Scientist: How does the starting nanobody sit on its target, a DUF3805 domain-containing protein from Niastella?

The target sequence is MISFLVPYLFIVLNHLNINNVPMNEFELPKTWTKDFTITYSFSTTKFKFSYDSCIYTIQPGISVPQTGVFAMTDPDRTEILKMMHELKVNTIKSKKTIAAVSDGWEKSLHFGVYVIEAGTSYTMSDTHKEIFSNACEYLHGFVLMKRSKTK

The starting nanobody is QVQLQESGGGLVQAGGSLRLSCAVSGSTSGIFKMDWYRQAPGKQRELVASLFIGFPPDYADSVKGRFTITRDNAKNTVYLQMNSLKPEDTAVYYCHAVALRRGSGLGVDNYWGQGTQVTVSS

Here is the predicted structure of the unmutated complex.
Amino acid sequence: MISFLVPYLFIVLNHLNINNVPMNEFELPKTWTKDFTITYSFSTTKFKFSYDSCIYTIQPGISVPQTGVFAMTDPDRTEILKMMHELKVNTIKSKKTIAAVSDGWEKSLHFGVYVIEAGTSYTMSDTHKEIFSNACEYLHGFVLMKRSKTK
Amino acid sequence: QVQLQESGGGLVQAGGSLRLSCAVSGSTSGIFKMDWYRQAPGKQRELVASLFIGFPPDYADSVKGRFTITRDNAKNTVYLQMNSLKPEDTAVYYCHAVALRRGSGLGVDNYWGQGTQVTVSS
Repeated sequence: MISFLVPYLFIVLNHLNINNVPMNEFELPKTWTKDFTITYSFSTTKFKFSYDSCIYTIQPGISVPQTGVFAMTDPDRTEILKMMHELKVNTIKSKKTIAAVSDGWEKSLHFGVYVIEAGTSYTMSDTHKEIFSNACEYLHGFVLMKRSKTK
Repeated sequence: QVQLQESGGGLVQAGGSLRLSCAVSGSTSGIFKMDWYRQAPGKQRELVASLFIGFPPDYADSVKGRFTITRDNAKNTVYLQMNSLKPEDTAVYYCHAVALRRGSGLGVDNYWGQGTQVTVSS
């Protein structure tokens, strides 16, 4: 068990806390529990997807921010989680750089308590940048679609 | 349902400080966003600072590092601490709240205070 299965367990699952080995990946839940949230932040644009609803602010261009809410249905929760799993958002690694940046951009995604930050002050592989960008675009598109239907 | 009353405005010399208060009363449990806006004569109303539940405070670039938005939940009051004031900060400052709509249908309601004048002399 230990000698030939340890590399496999190391790749697929977090190490057991036997020798204080840190976690390598967070676990994205299979179902959306009532305490789970996904949040998105970019400048004044904010989304908070909760079990029953999503509250949001959008600021397109030079407009005043527009703030709203929509219901989160069972299909909505299932579809969003499925997409986040398919994109493999749990594999994204991001590291803050030491250099100070006065003019730049920052985006964040939270999956429950797990935080992924990206922008000019962060280092991320090209593969992880693509995953992060695709997740952000999906969530943004989801909010826009739901907003248009409540109009 | 929700009433907002600003106070703490006035005349101050450039480089000075002011603390604005926004007293929040009425049906406050559905509020998820509190903001300060300002409007100078002849200009459009602009967002200055924002508290959105679950996020850090957010600020307009022109006030970052000088202004701080905070909330005292015990007093149902939101503050704007304004330091290193400039003549360009002269405006009417408005408190703004967004709350989940009560009653039928899911939605939001927007509430505004009457505003408080801030004048920064050179």

Colleague: It lies mostly across the target's strands. With each chain numbered sequentially, not by an antibody scheme, CDR1 places F32 against target I55 and T67, and K33 against T57 and T67. In CDR2, F52 meets target K46, I55, Y56 and T57, F55 meets T39, S41 and K46, and D58 forms a salt bridge with K46. CDR3 residues V98, L100, L106 and V108 cover target T67 through A71, while framework Y37 and L47 touch target loop residues V64 and P65. All structures and outcomes here are computed, and none is measured.

Scientist: What's the binding outcome of F55G with G107V?

Colleague: A large predicted reduction, with no reliable placement on the target. Glycine removes the ring lying against target T39, S41 and K46, while valine adds bulk where CDR3 only grazes V69. Either could be responsible.

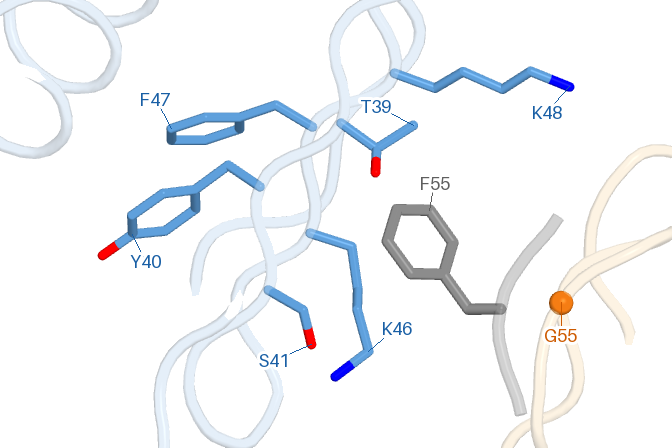
F55G, overlaid on the earlier pose near target T39, S41 and K46, with the old side chain gray, the new one orange and target residues blue. Each close-up shows one of several predicted models, with close polar atoms joined by dashes; the text counts only contacts that most of the models share.

Scientist: Does F32L with F52W tend to improve or spoil binding?

Colleague: It spoils predicted binding badly and leaves the pose uncertain. Both original rings touch target I55. One gives way to a smaller side chain and the other to a larger one, and this mutant can't separate their effects.

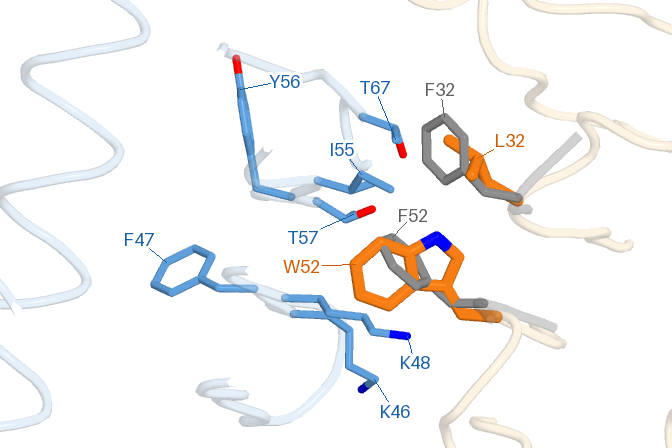
F52W and F32L with target K46, I55, Y56, T57 and T67.

Scientist: Briefly: F32P plus V108L and binding?

Colleague: Severely impairs it in the prediction, with no dependable pose. Proline removes the ring beside target I55 and T67 and constrains CDR1, while leucine lengthens the side chain facing G68 and V69. The blame can't be assigned.

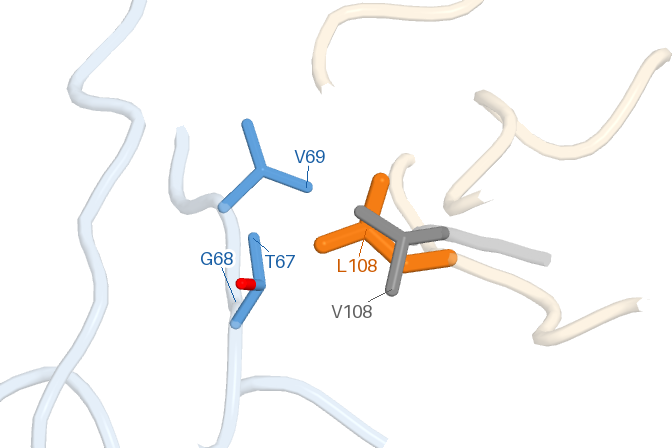
V108L with target T67, G68 and V69.

Scientist: What comes of F52L with D58E?

Colleague: A large drop in expected binding, again without a trustworthy pose. Leucine lacks the flat face that spans target K46 and I55 through T57. Glutamate keeps the charge that pairs with K46 but carries it farther out. Either replacement might disturb CDR2.

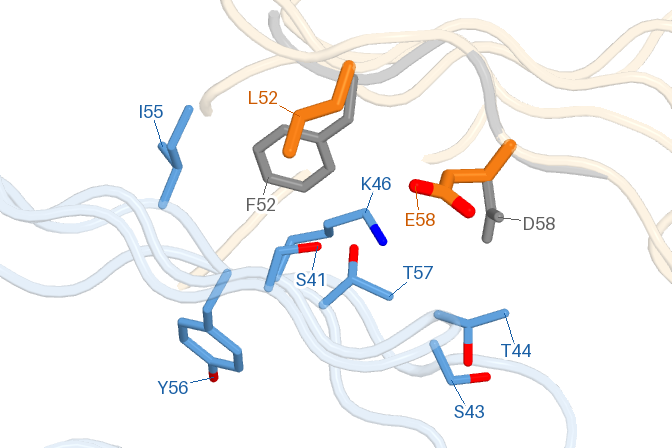
F52L and D58E, overlaid on the earlier pose near target K46, I55, Y56 and T57.

Scientist: Does K33L help or hurt?

Colleague: It hurts predicted binding. Leucine keeps target T67 but loses T57, although the framework gains contacts, Y37 with target P65 and L47 with T44. Those gains apparently don't compensate in this design.

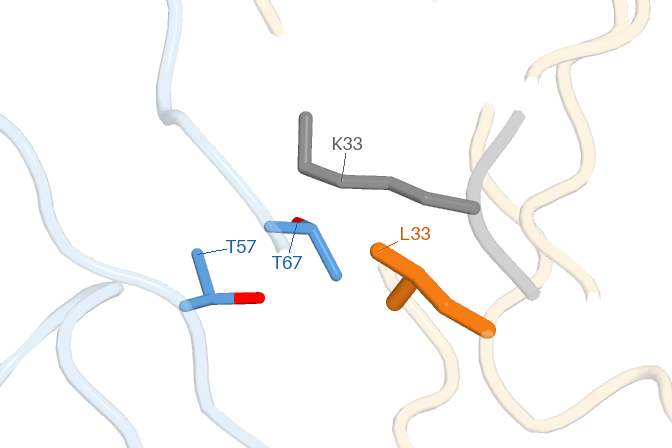
K33L with target T57 and T67.

Scientist: L106M and binding?

Colleague: No real effect is predicted. Methionine covers target V69, F70 and A71 just as leucine does, suggesting that either hydrophobic chain suits this patch. The starting design remains the incumbent.

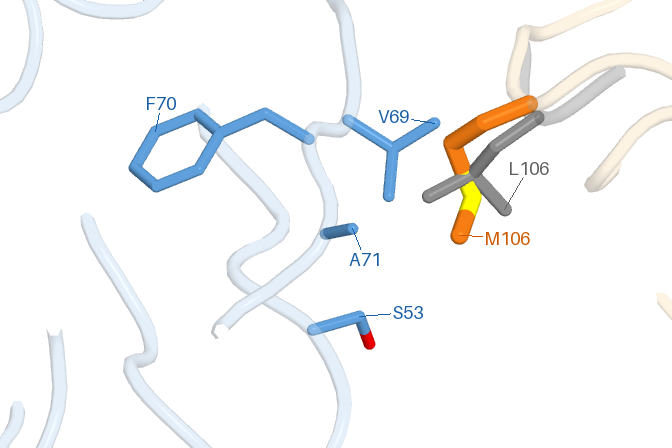
L106M with target V69, F70 and A71.

Scientist: What's the outcome of D58Q?

Colleague: A large computed reduction, and the pose becomes unreliable. Neutral glutamine can't reproduce aspartate's salt bridge with target K46, and it is also longer. Charge, size or both may matter in this setting.

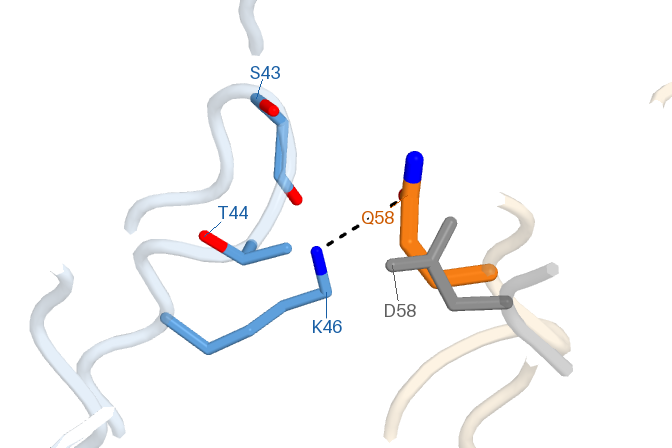
D58Q with target S43, T44 and K46.

Scientist: Does I53D tend to improve or spoil binding?

Colleague: It improves predicted binding, and this mutant becomes the incumbent. Isoleucine only brushes target K48 and I55, whereas aspartate forms a salt bridge with K48. Binder F55 also gains K48 and D58 nestles against K46, though F52 loses T57. An acid plausibly makes better use of the neighboring lysine.

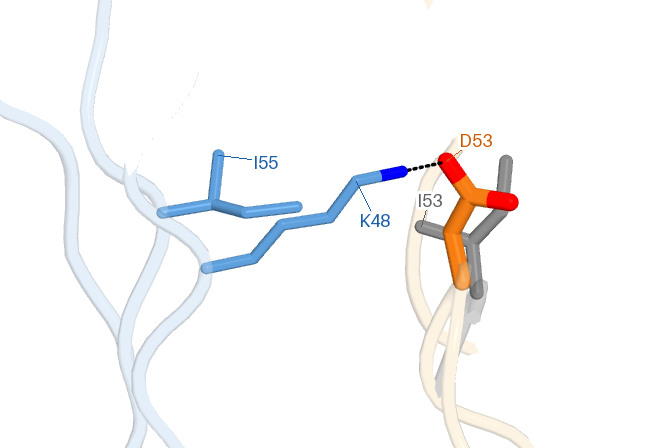
I53D with target K48 and I55.

Scientist: Briefly: V108I on that incumbent?

Colleague: Impairs modelled binding. Isoleucine keeps target G68 and V69 and adds T67, so the contacts don't explain the decline. Touching more of the target isn't necessarily an advantage.

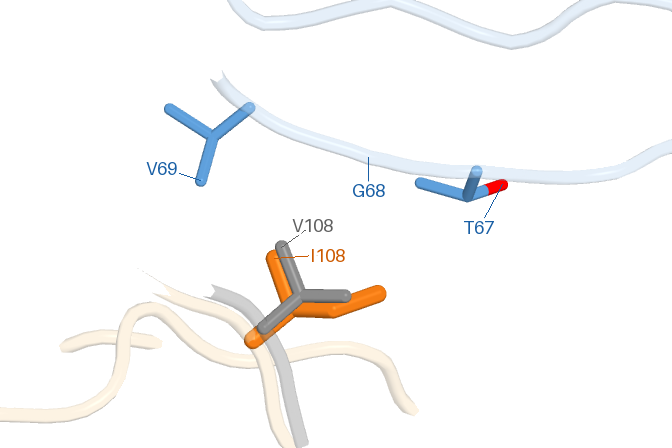
V108I with target T67, G68 and V69.

Scientist: What's the binding outcome of S104P?

Colleague: No meaningful shift is predicted. Neither serine nor proline makes lasting contact with the target from this CDR3 position, and the loop seems to tolerate the restriction. Serine stays.

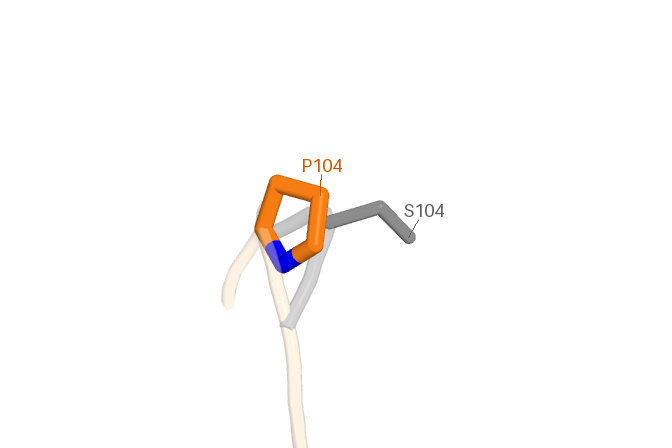
S104P, with no target residue close enough to be drawn.

Scientist: Does K33L together with D58S help or hurt?

Colleague: It helps predicted binding, and both replacements join D53 in the new incumbent. L33 keeps target T67 and gives up T57, which binder F52 regains. S58 loses the salt bridge and only skims target K46. K33L alone was unfavorable earlier, but both its companion and the background differ now, so neither replacement can take the credit. Evidently this combination can do without an acid at 58.

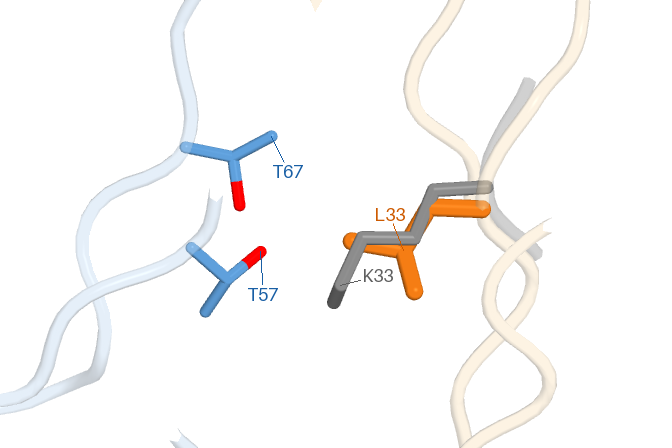
K33L with target T57 and T67.

Scientist: F32K and binding?

Colleague: Sharply impairs it in the prediction, leaving no credible pose. A flexible, charged chain probably substitutes poorly for a hydrophobic ring against target I55 and T67.

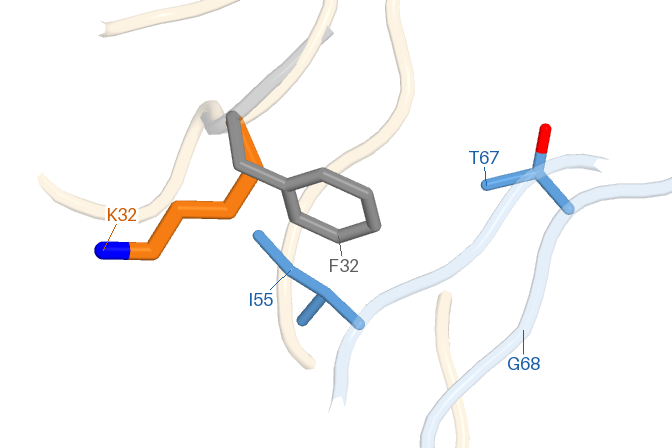
F32K, overlaid on the earlier pose near target I55, T67 and G68.

Scientist: What comes of L33R?

Colleague: A large predicted reduction. Arginine keeps target T67 and adds a hydrogen bond to T57, but binder F52 loses T57. That contact has been absent from a favorable mutant too, so it can't be the whole explanation. The bulky guanidinium group may fit poorly here.

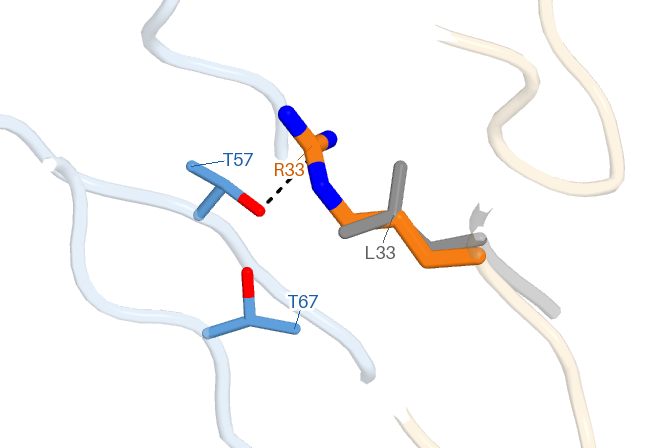
L33R with target T57 and T67.

Scientist: Does F52S improve or spoil binding?

Colleague: It greatly spoils expected binding. Serine holds none of the ring's contacts with target K46, I55, Y56 and T57. Binder L33 also loses T67, and D53 loses its bridge to K48. New contacts, Y37 with target P65 and an S58 hydrogen bond to K46, don't make up for it. The ring likely supplies central packing that a small side chain can't.

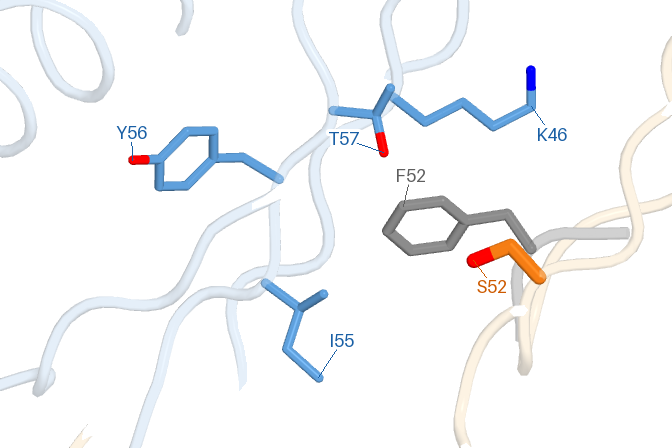
F52S with target K46, I55, Y56 and T57.

Scientist: Briefly: D53V?

Colleague: Strongly impairs predicted binding. The salt bridge to target K48 gives way to glancing contact with K48 and I55, much like the original isoleucine's, and binder F55 loses target F47. That supports a preference for an acid here.

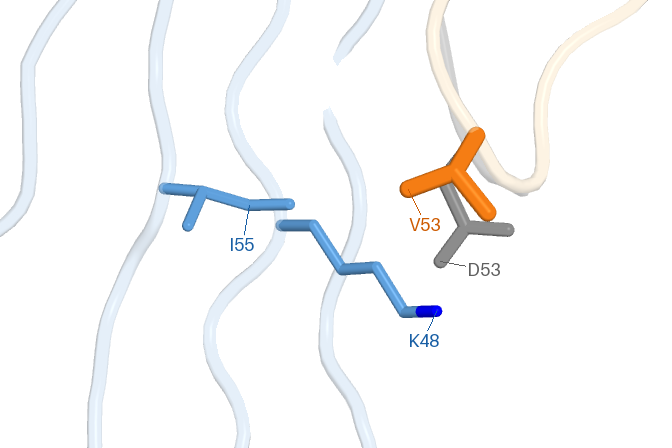
D53V with target K48 and I55.

Scientist: What's the outcome of F32L by itself?

Colleague: A large computed reduction. Leucine keeps target I55 but loses T67. Binder F52 also loses Y56 and T57, and F55 loses F47, though Y37 picks up P65. Hydrophobicity alone seems insufficient, and the ring's shape may help seat the neighboring loop.

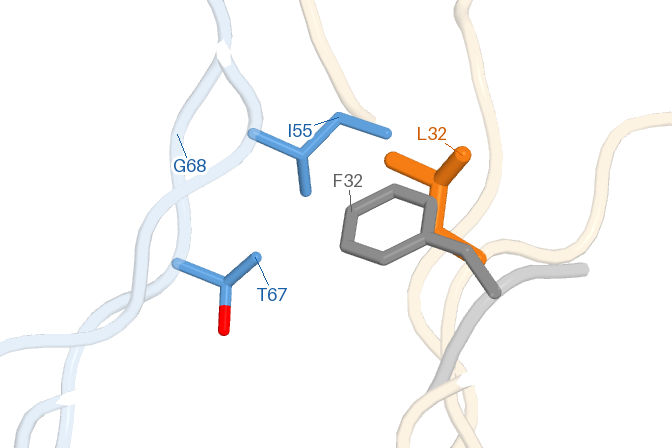
F32L with target I55, T67 and G68.

Scientist: Does F52Y help or hurt?

Colleague: It seems to do neither in the prediction, so F52 stays. Tyrosine keeps target K46 and T57 and hydrogen-bonds to T57, but loses I55 and Y56. Binder Y37 gains P65, while L33 loses T67, F55 loses F47 and D53 loses its K48 bridge. The retained ring and new bond may offset those losses, which shows that even the bridge isn't indispensable in every mutant.

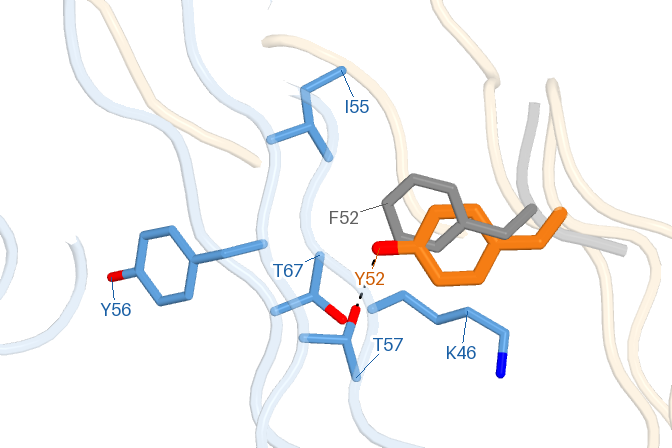
F52Y with target K46, I55, Y56, T57 and T67.

Scientist: And D53S and binding?

Colleague: Impairs it heavily in the prediction. Serine scarcely reaches target K48, and binder F55 again loses F47. Since both valine and serine fare badly, aspartate's advantage probably comes from its charge rather than from being small or polar.

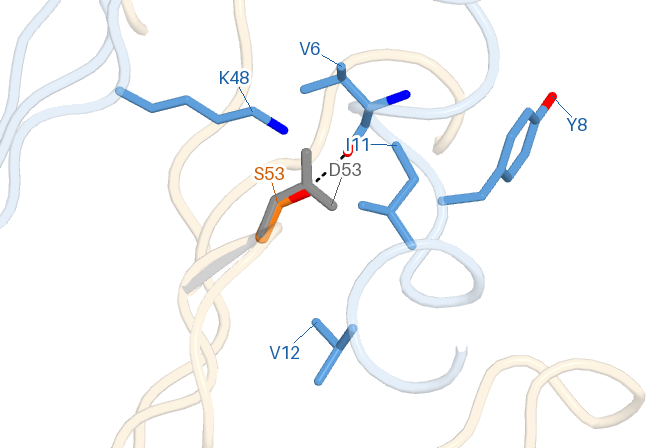
D53S, with the old binder overlaid on the new pose, near target V6, Y8, I11, V12 and K48.

Scientist: Which design is best overall?

Colleague: The one carrying K33L, I53D and D58S. Its predicted binding is far better than the starting design's, and its interface is modelled with confidence.

Its sequence is QVQLQESGGGLVQAGGSLRLSCAVSGSTSGIFLMDWYRQAPGKQRELVASLFDGFPPSYADSVKGRFTITRDNAKNTVYLQMNSLKPEDTAVYYCHAVALRRGSGLGVDNYWGQGTQVTVSS

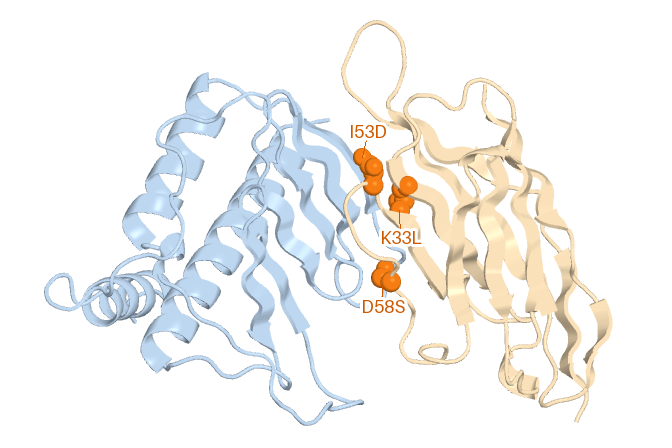
The whole final complex, with the target pale blue, the binder pale orange and the side chains that differ from the start as orange spheres.

Scientist: So what does this target want from a binder?

Colleague: The predictions favor aromatic rings across its strands, with an acid beside target K48. That means phenylalanine at binder 32 against I55 and T67, phenylalanine or tyrosine at 52 near K46 and T57, and aspartate at 53. Binder F55 covers target T39, S41 and K46 through K48, though its contribution is never isolated.

Along target T67 through A71, the favored design uses hydrophobic CDR3 side chains: V98, L100, leucine at 106, where methionine does about as well, and valine rather than isoleucine at 108. Binder L33 and S58 are supported only as a pair alongside D53. The predictions argue against losing the rings at 32 or 52, putting arginine at 33 or neutralizing 53, and against glutamine at 58 in the starting background.